The target is the eukaryotic small nuclear ribonucleoprotein Sm D2: MKSKTPVIISLRNNHKIIARVKAFDRHCNMVLENVKELWTERRGNKAENKERFISKLFLRGDSVIVVLKAPI

The starting design is a 93-residue minibinder: SDLERLKKYLVAYRRQPEEGAFLLIFIVPERIRERIERELREFRREGRIHFRYNRIGNSYQFMVVAEGKSEEEAEELLKELARVLLRIIEENQ

Predicted complex (target, then binder):
């Protein structure tokens, strides 16, 4: 399907995700696929960047801070 | 077309033809947020779209959704949305 170009979504829990939007509904909830979730954990005075892969994720619209185009 | 011009301002544009649905995501500066919202409220009052927005710095990101449209209805709605939104966006550049 056209328009499966990935987006970057900043979430209210300070995580970011890179994903393709598979579906959406009238509440602006989205079904995302091929999700790469990114966040930072603090351990003492160090910050560690974390990531994980989620094959499919339902995201509530009210969890979204901003949606941006992902670079290719 | 107006839709093709509008797409240049969109963060995301998605269609789900089988559900008669589309999604538009775009960012506007604060100074036109109220005008954009007023126009979208008219479409919502007519039962044609749903939308929400978040403030991001001194801008606002809108997410606009339609569902359950025939292909013809969705095309017509997109044309109307594009005309209305472009007028506001381009008048304030």
């Amino acid at each position: 399907m056209k328009s499966k170009t990935p987006v970057i979504i900043s979430l209210r829990n300070n995580h970011k995700i890179i994903a393709r939007v598979k579906a959406f509904d009238r509440h602006c909830n989205m079904v995302l696929e091929n999700v790469k979730e990114l966040w930072t954990e603090r351990r003492g005075n160090k910050a560690e960047n974390k990531e994980r892969f989620i094959s499919k994720l339902f995201l509530r619209g009210d969890s979204v801070i901003v949606v941006l185009k992902a670079p290719i | 077309s107006d839709l093709e011009r509008l797409k240049k301002y969109l963060v995301a544009y998605r269609r789900q033809p089988e559900e008669g649905a589309f999604l538009l995501i775009f960012i506007v500066p604060e100074r036109i947020r109220e005008r954009i919202e007023r126009e979208l409220r008219e479409f919502r009052r007519e039962g044609r779209i749903h939308f929400r927005y978040n403030r991001i710095g001194n801008s606002y990101q809108f997410m606009v959704v339609a569902e359950g449209k025939s292909e013809e209805e969705a095309e017509e709605l997109l044309k109307e949305l594009a005309r209305v939104l472009l007028r506001i966006i381009e008048e304030n550049q």

The binder meets the site with a four-stranded sheet. One target patch runs from A23 to M30 and includes the aromatic F24, which touches the binder's R14, Q16, A21, L23 and V65. Another spans the target's V64 to L68, which meet the binder's V11, I25, N54, I56 and Q61. Between them, the binder's R52 reaches the target's C28 and D62.

All structures and outcomes here are computed predictions, untested by experiment. Each mutant is built on the best design so far, the incumbent, and compared with it.

## Mutant 1: F22->M + V65->A

It seems that F22->M + V65->A, placed in the incumbent, is unfavorable to predicted binding. Binder position 22, on strand 2, only grazes the target's F24 with either side chain. On strand 4, V65 packs against the target's F24, R26 and C28, whereas alanine reaches only R26. The binder's M63 also loses the target's M30. Thinner packing is a plausible cause, though neither substitution is tested alone.

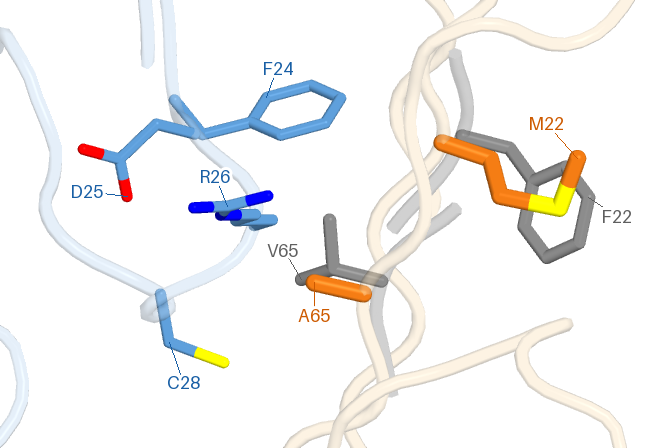
V65->A and F22->M with target F24, D25, R26 and C28; old side chains are gray, new ones orange and target residues blue. Dashes in these pictures mark polar contacts in a single prediction; some don't hold up in repeat predictions, and the text doesn't count them.

## Mutant 2: Y13->L + E18->L

Following Y13->L + E18->L, predicted binding is essentially unaltered. The binder's Y13, on strand 1, only brushes the target's S3, and leucine makes no lasting contact. Loop position 18 stays clear of the target either way, so the added hydrophobic side chains seem to have nothing to pack against. The incumbent stays.

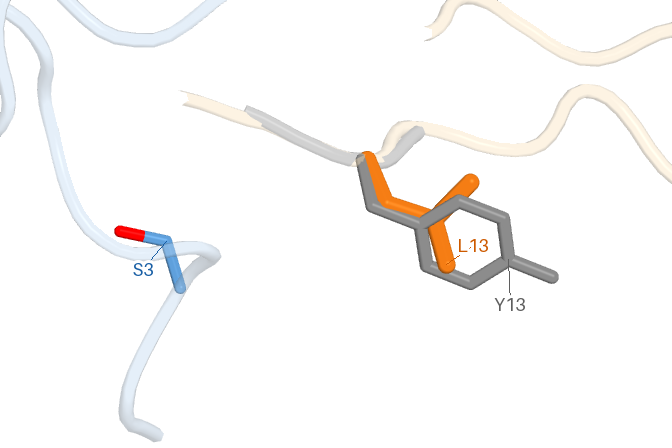
Y13->L with target S3.

## Mutant 3: R14->Y

The R14->Y mutant is predicted to bind about as tightly as the incumbent. On strand 1, arginine hydrogen-bonds to the backbone of the target's S3 and T5 and packs against S3 and F24. Tyrosine gives up those bonds and lies against the target's V21 and F24, while the binder's V65 loses the target's C28. New nonpolar packing may roughly offset the losses. R14 is retained.

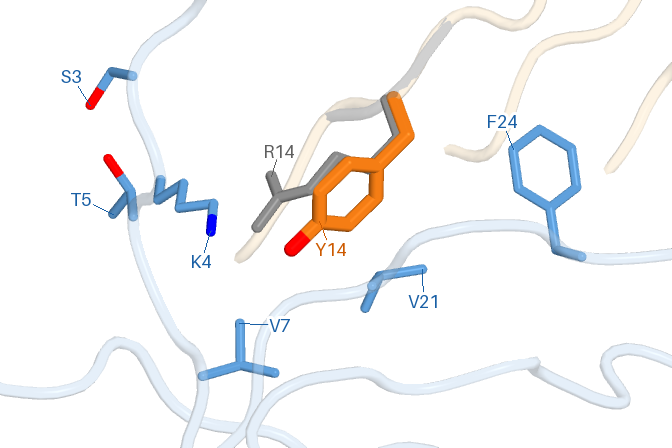
R14->Y with target S3, K4, T5, V7, V21 and F24.

## Mutant 4: L10->F

L10->F appears unfavorable to binding in the model. This binder loop position barely reaches the target's K69 before or after, but its neighbors shift. The binder's V11 leaves the target's V67 and L68 for K69, and its Q16 loses the target's A23. New contacts from binder Y13 to target V21 and binder V65 to target D25 apparently do not compensate. The ring may act indirectly, by displacing strand 1.

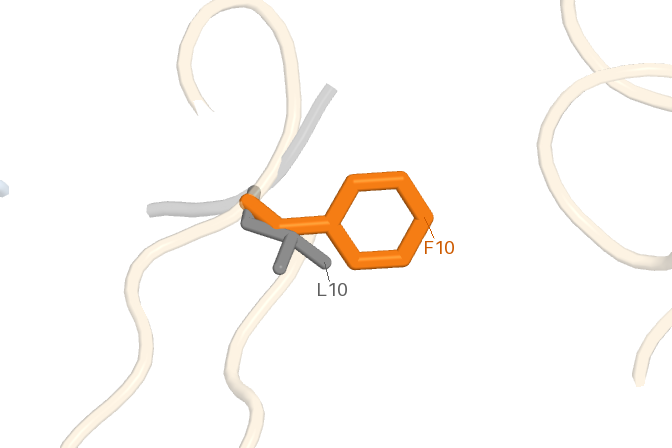
L10->F, with no target residue near enough to be drawn.

## Mutant 5: R52->W

Following R52->W, predicted binding is sharply reduced. The binder's R52, on strand 3, lies against the target's C28 and D62, where its positive charge could complement the aspartate. With tryptophan, no reliable bound arrangement emerges, so there are no new contacts to read. Either added bulk or lost charge could be responsible.

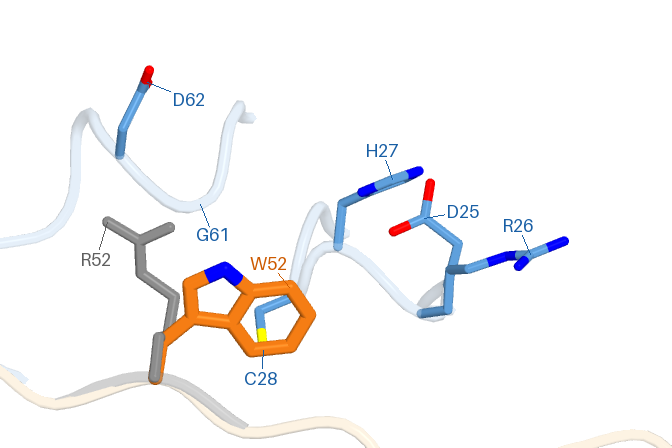
R52->W laid onto the earlier design's pose, with target D25, R26, H27, C28, G61 and D62.

## Mutant 6: R52->N

The R52->N mutant is expected to bind far less tightly than the incumbent, and its placement on the target is uncertain. Asparagine is small and polar, so excess bulk cannot explain both results at this position. Like tryptophan, it lacks the long, flexible, charged side chain that arginine extends toward the target's D62.

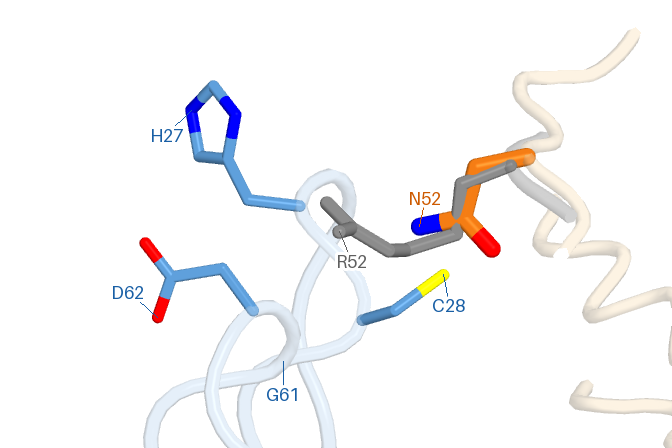
R52->N with target H27, C28, G61 and D62.

## Mutant 7: Q16->F

It seems that Q16->F is strongly unfavorable to predicted binding. The binder's Q16, on strand 1, rests against the target's A23 and F24, while the phenylalanine mutant has no dependable docked structure. A rigid ring may fit poorly where a slender polar side chain sits, even with an aromatic target residue nearby.

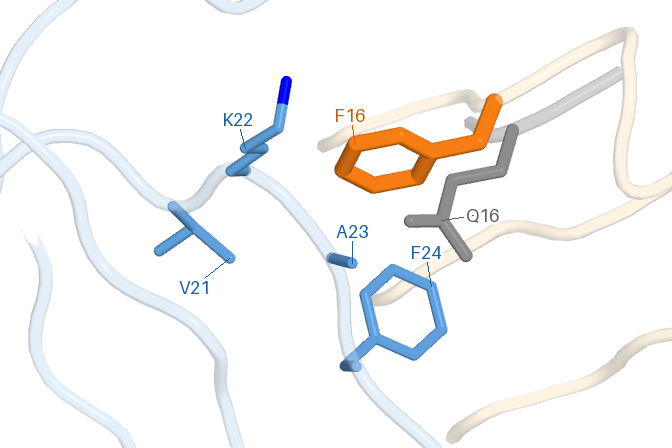
Q16->F with target V21, K22, A23 and F24.

## Mutant 8: Q16->K + L23->F

Following Q16->K + L23->F, modelled binding is reduced. Lysine only skims the target's K22 and A23, giving up glutamine's packing. On strand 2, the binder's L23 touches the target's F24, and phenylalanine extends this to V21, C28 and M30. Elsewhere, binder N54 loses its hydrogen bond to target R12, binder M63 loses target M30, and binder V65 trades target C28 for D25. The ring may gain its contacts at its neighbors' expense, although lysine could share the blame.

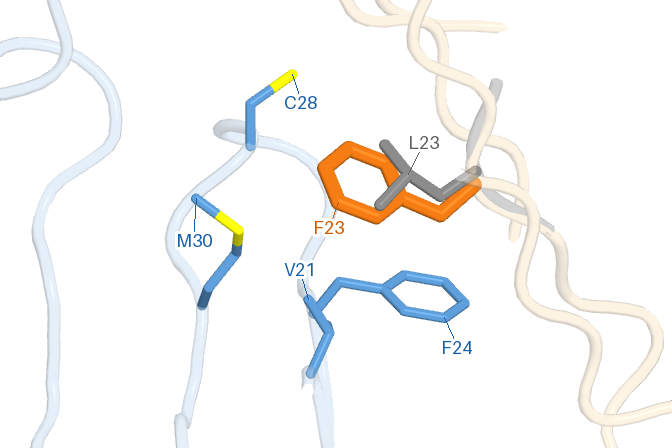
L23->F with target V21, F24, C28 and M30.

## Mutant 9: L23->F

The mutant carrying L23->F alone is predicted to bind much less tightly than the incumbent. Leucine's contact with the target's F24 gives way to a complex that cannot be placed with confidence, suggesting that the space suits the smaller side chain. The contacts do not explain why the loss is milder alongside Q16->K.

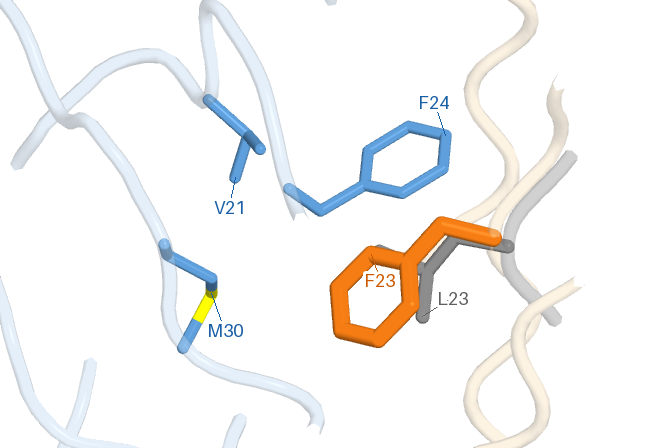
L23->F with target V21, F24 and M30.

## Mutant 10: A12->L

A12->L appears strongly favorable to predicted binding. On strand 1, the binder's alanine barely reaches the target's V7, whereas leucine packs against the target's V21. The binder's N54 also gains a hydrogen bond to the backbone of the target's I65, although binder M63 loses target M30. Leucine probably fills unused hydrophobic space and helps seat the sheet. This mutant becomes the incumbent.

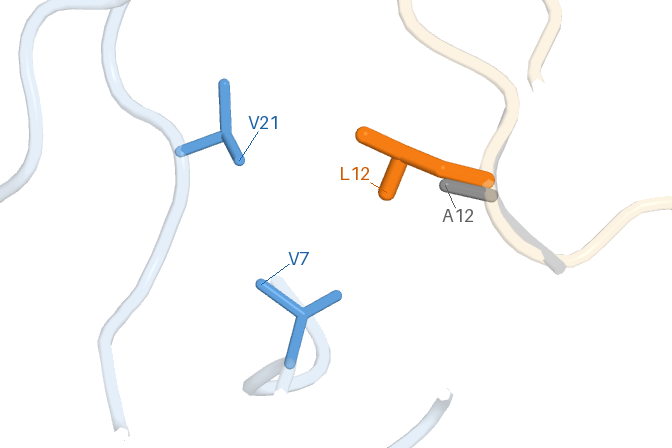
A12->L with target V7 and V21.

## Mutant 11: H50->F

Following H50->F, computed binding is about the same. Histidine and phenylalanine at this strand 3 position of the binder both pack against the target's R26. One flat ring seems to serve as well as the other here, and the incumbent keeps H50.

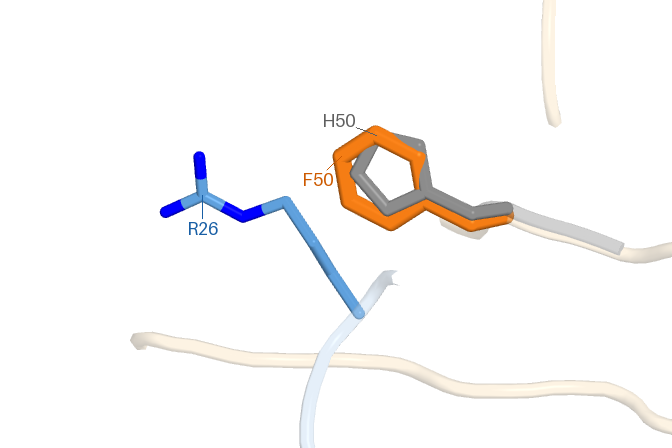
H50->F with target R26.

## Mutant 12: I56->V

The I56->V mutant is modelled as binding about as tightly as the incumbent. The binder's I56, on strand 3, touches the target's I65 and V66, while valine, a methyl group smaller, keeps only V66. That remaining hydrophobic contact appears sufficient, but the substitution is not carried forward.

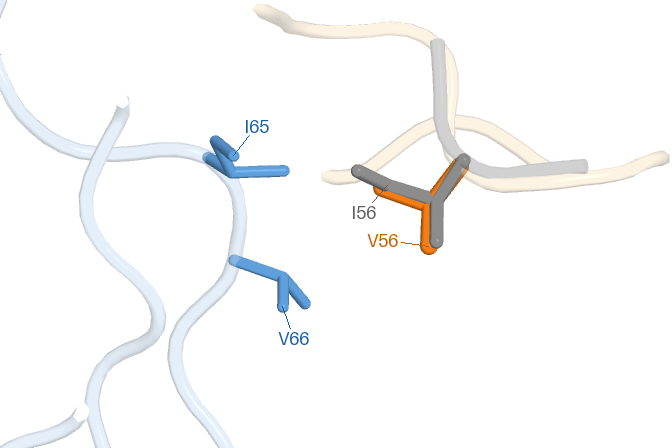
I56->V with target I65 and V66.

## Mutant 13: R52->Y

It seems that R52->Y, placed in the incumbent, is highly unfavorable to predicted binding. Arginine's contacts with the target's C28 and D62 again give way to an unresolved complex. Tyrosine, tryptophan and asparagine differ in size and polarity, but all are uncharged, which points to arginine's charge, its flexible reach, or both.

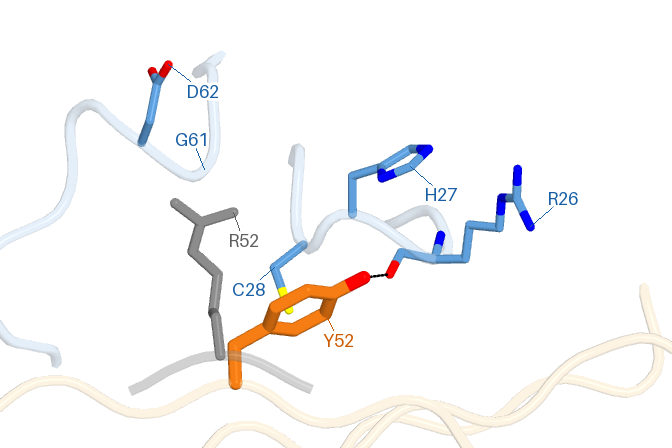
R52->Y with target R26, H27, C28, G61 and D62.

## Mutant 14: A21->R + H50->F

Following A21->R + H50->F, predicted binding is enhanced. On strand 2, arginine keeps alanine's contact with the target's F24 and adds D25, whose negative charge may suit it. The binder's F50 now spreads across the target's R26, H27 and C28. Meanwhile binder R52 exchanges target C28 for G61, and binder E67 stops packing against target R26.

Since H50->F alone makes little difference, the gain seems to need R21, either by itself or in cooperation with F50. Both substitutions join L12 in the new incumbent.

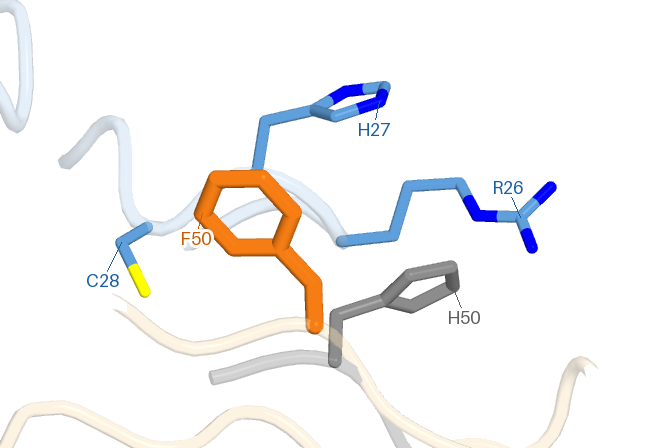
H50->F with target R26, H27 and C28.

## Mutant 15: V11->S + I49->A

The V11->S + I49->A mutant is expected to bind far less tightly than the incumbent. On strand 1, the binder's V11 packs against the target's V67 and L68, and serine keeps only L68. Position 49, on strand 3, has no persistent target contact with either side chain. The binder's N54 and I56 also lose their respective hydrogen bond and packing with the target's I65, suggesting a general loosening along this target strand.

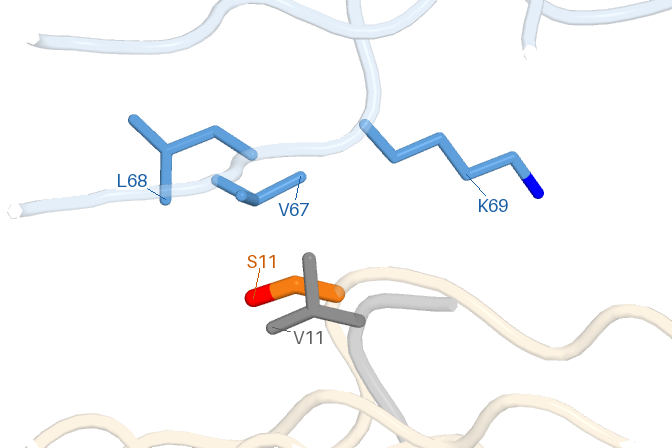
V11->S with target V67, L68 and K69.

## Mutant 16: Q16->I + V65->R

Q16->I + V65->R appears strongly unfavorable to binding in the model. In the incumbent, the binder's Q16 packs against the target's A23 and F24 and hydrogen-bonds to the F24 backbone, while its V65 contacts the target's F24, R26 and C28. The mutant yields no trustworthy complex. Isoleucine cannot make that side-chain hydrogen bond, and arginine would bring bulk and like charge near the target's R26, but their effects cannot be separated.

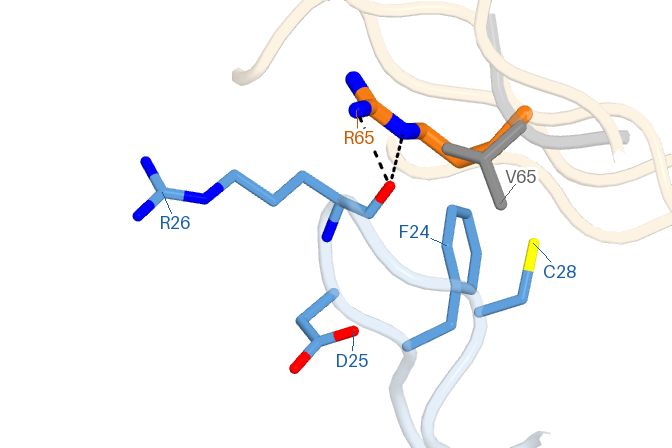
V65->R with target F24, D25, R26 and C28.

## Mutant 17: V11->S

Following V11->S alone, predicted binding is sharply reduced. Where valine packs against the target's V67 and L68, serine only grazes V67 and K69. This substitution is thus enough for a large loss without I49->A, probably because a small polar side chain covers the hydrophobic patch poorly.

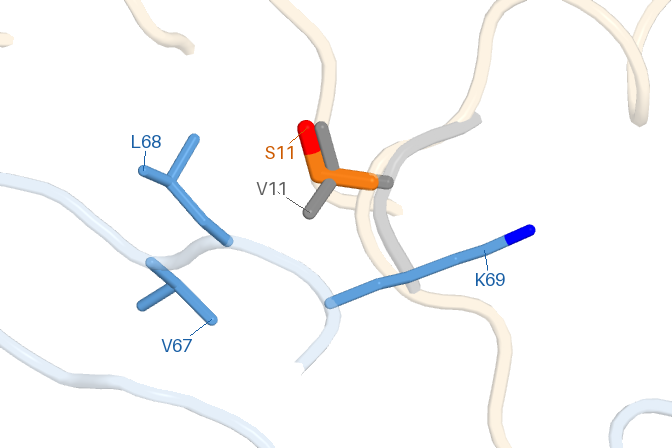
V11->S with target V67, L68 and K69.

## The resulting design

The best design overall is mutant 14, carrying A12->L + A21->R + H50->F: SDLERLKKYLVLYRRQPEEGRFLLIFIVPERIRERIERELREFRREGRIFFRYNRIGNSYQFMVVAEGKSEEEAEELLKELARVLLRIIEENQ

It is predicted to bind much better than the starting design, and its interface is modelled with confidence. In that final model, the binder's E67 forms a salt bridge with the target's R26.

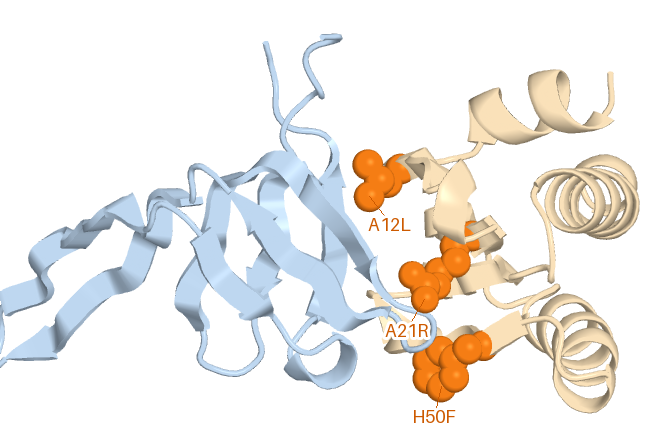
The whole final complex, with the target pale blue, the binder pale orange and side chains that differ from the start as orange spheres.

## What the target wants

The predictions favor aliphatic side chains on the target's hydrophobic patches: binder V11 against target V67 and L68, and binder L12 toward target V21. Around the target's F24, they favor the binder's medium-sized L23, its slender, hydrogen-bonding Q16 and, less certainly, its V65. Arginine is preferred at binder position 52, beside the target's D62. It also suits position 21, beside the target's D25, at least with F50 lying over the target's R26 to C28.

The binder's N54 and Q61 hydrogen-bond to the target backbone between V64 and V67, though neither is tested by substitution. Binder position 14 accepts tyrosine and 56 accepts valine, while 13 and 18 tolerate leucine together.

The predictions argue against serine at binder position 11, phenylalanine at 10, 16 or 23, and uncharged replacements at 52. Extra bulk is favored where it appears to fill a gap while leaving most neighboring contacts in place.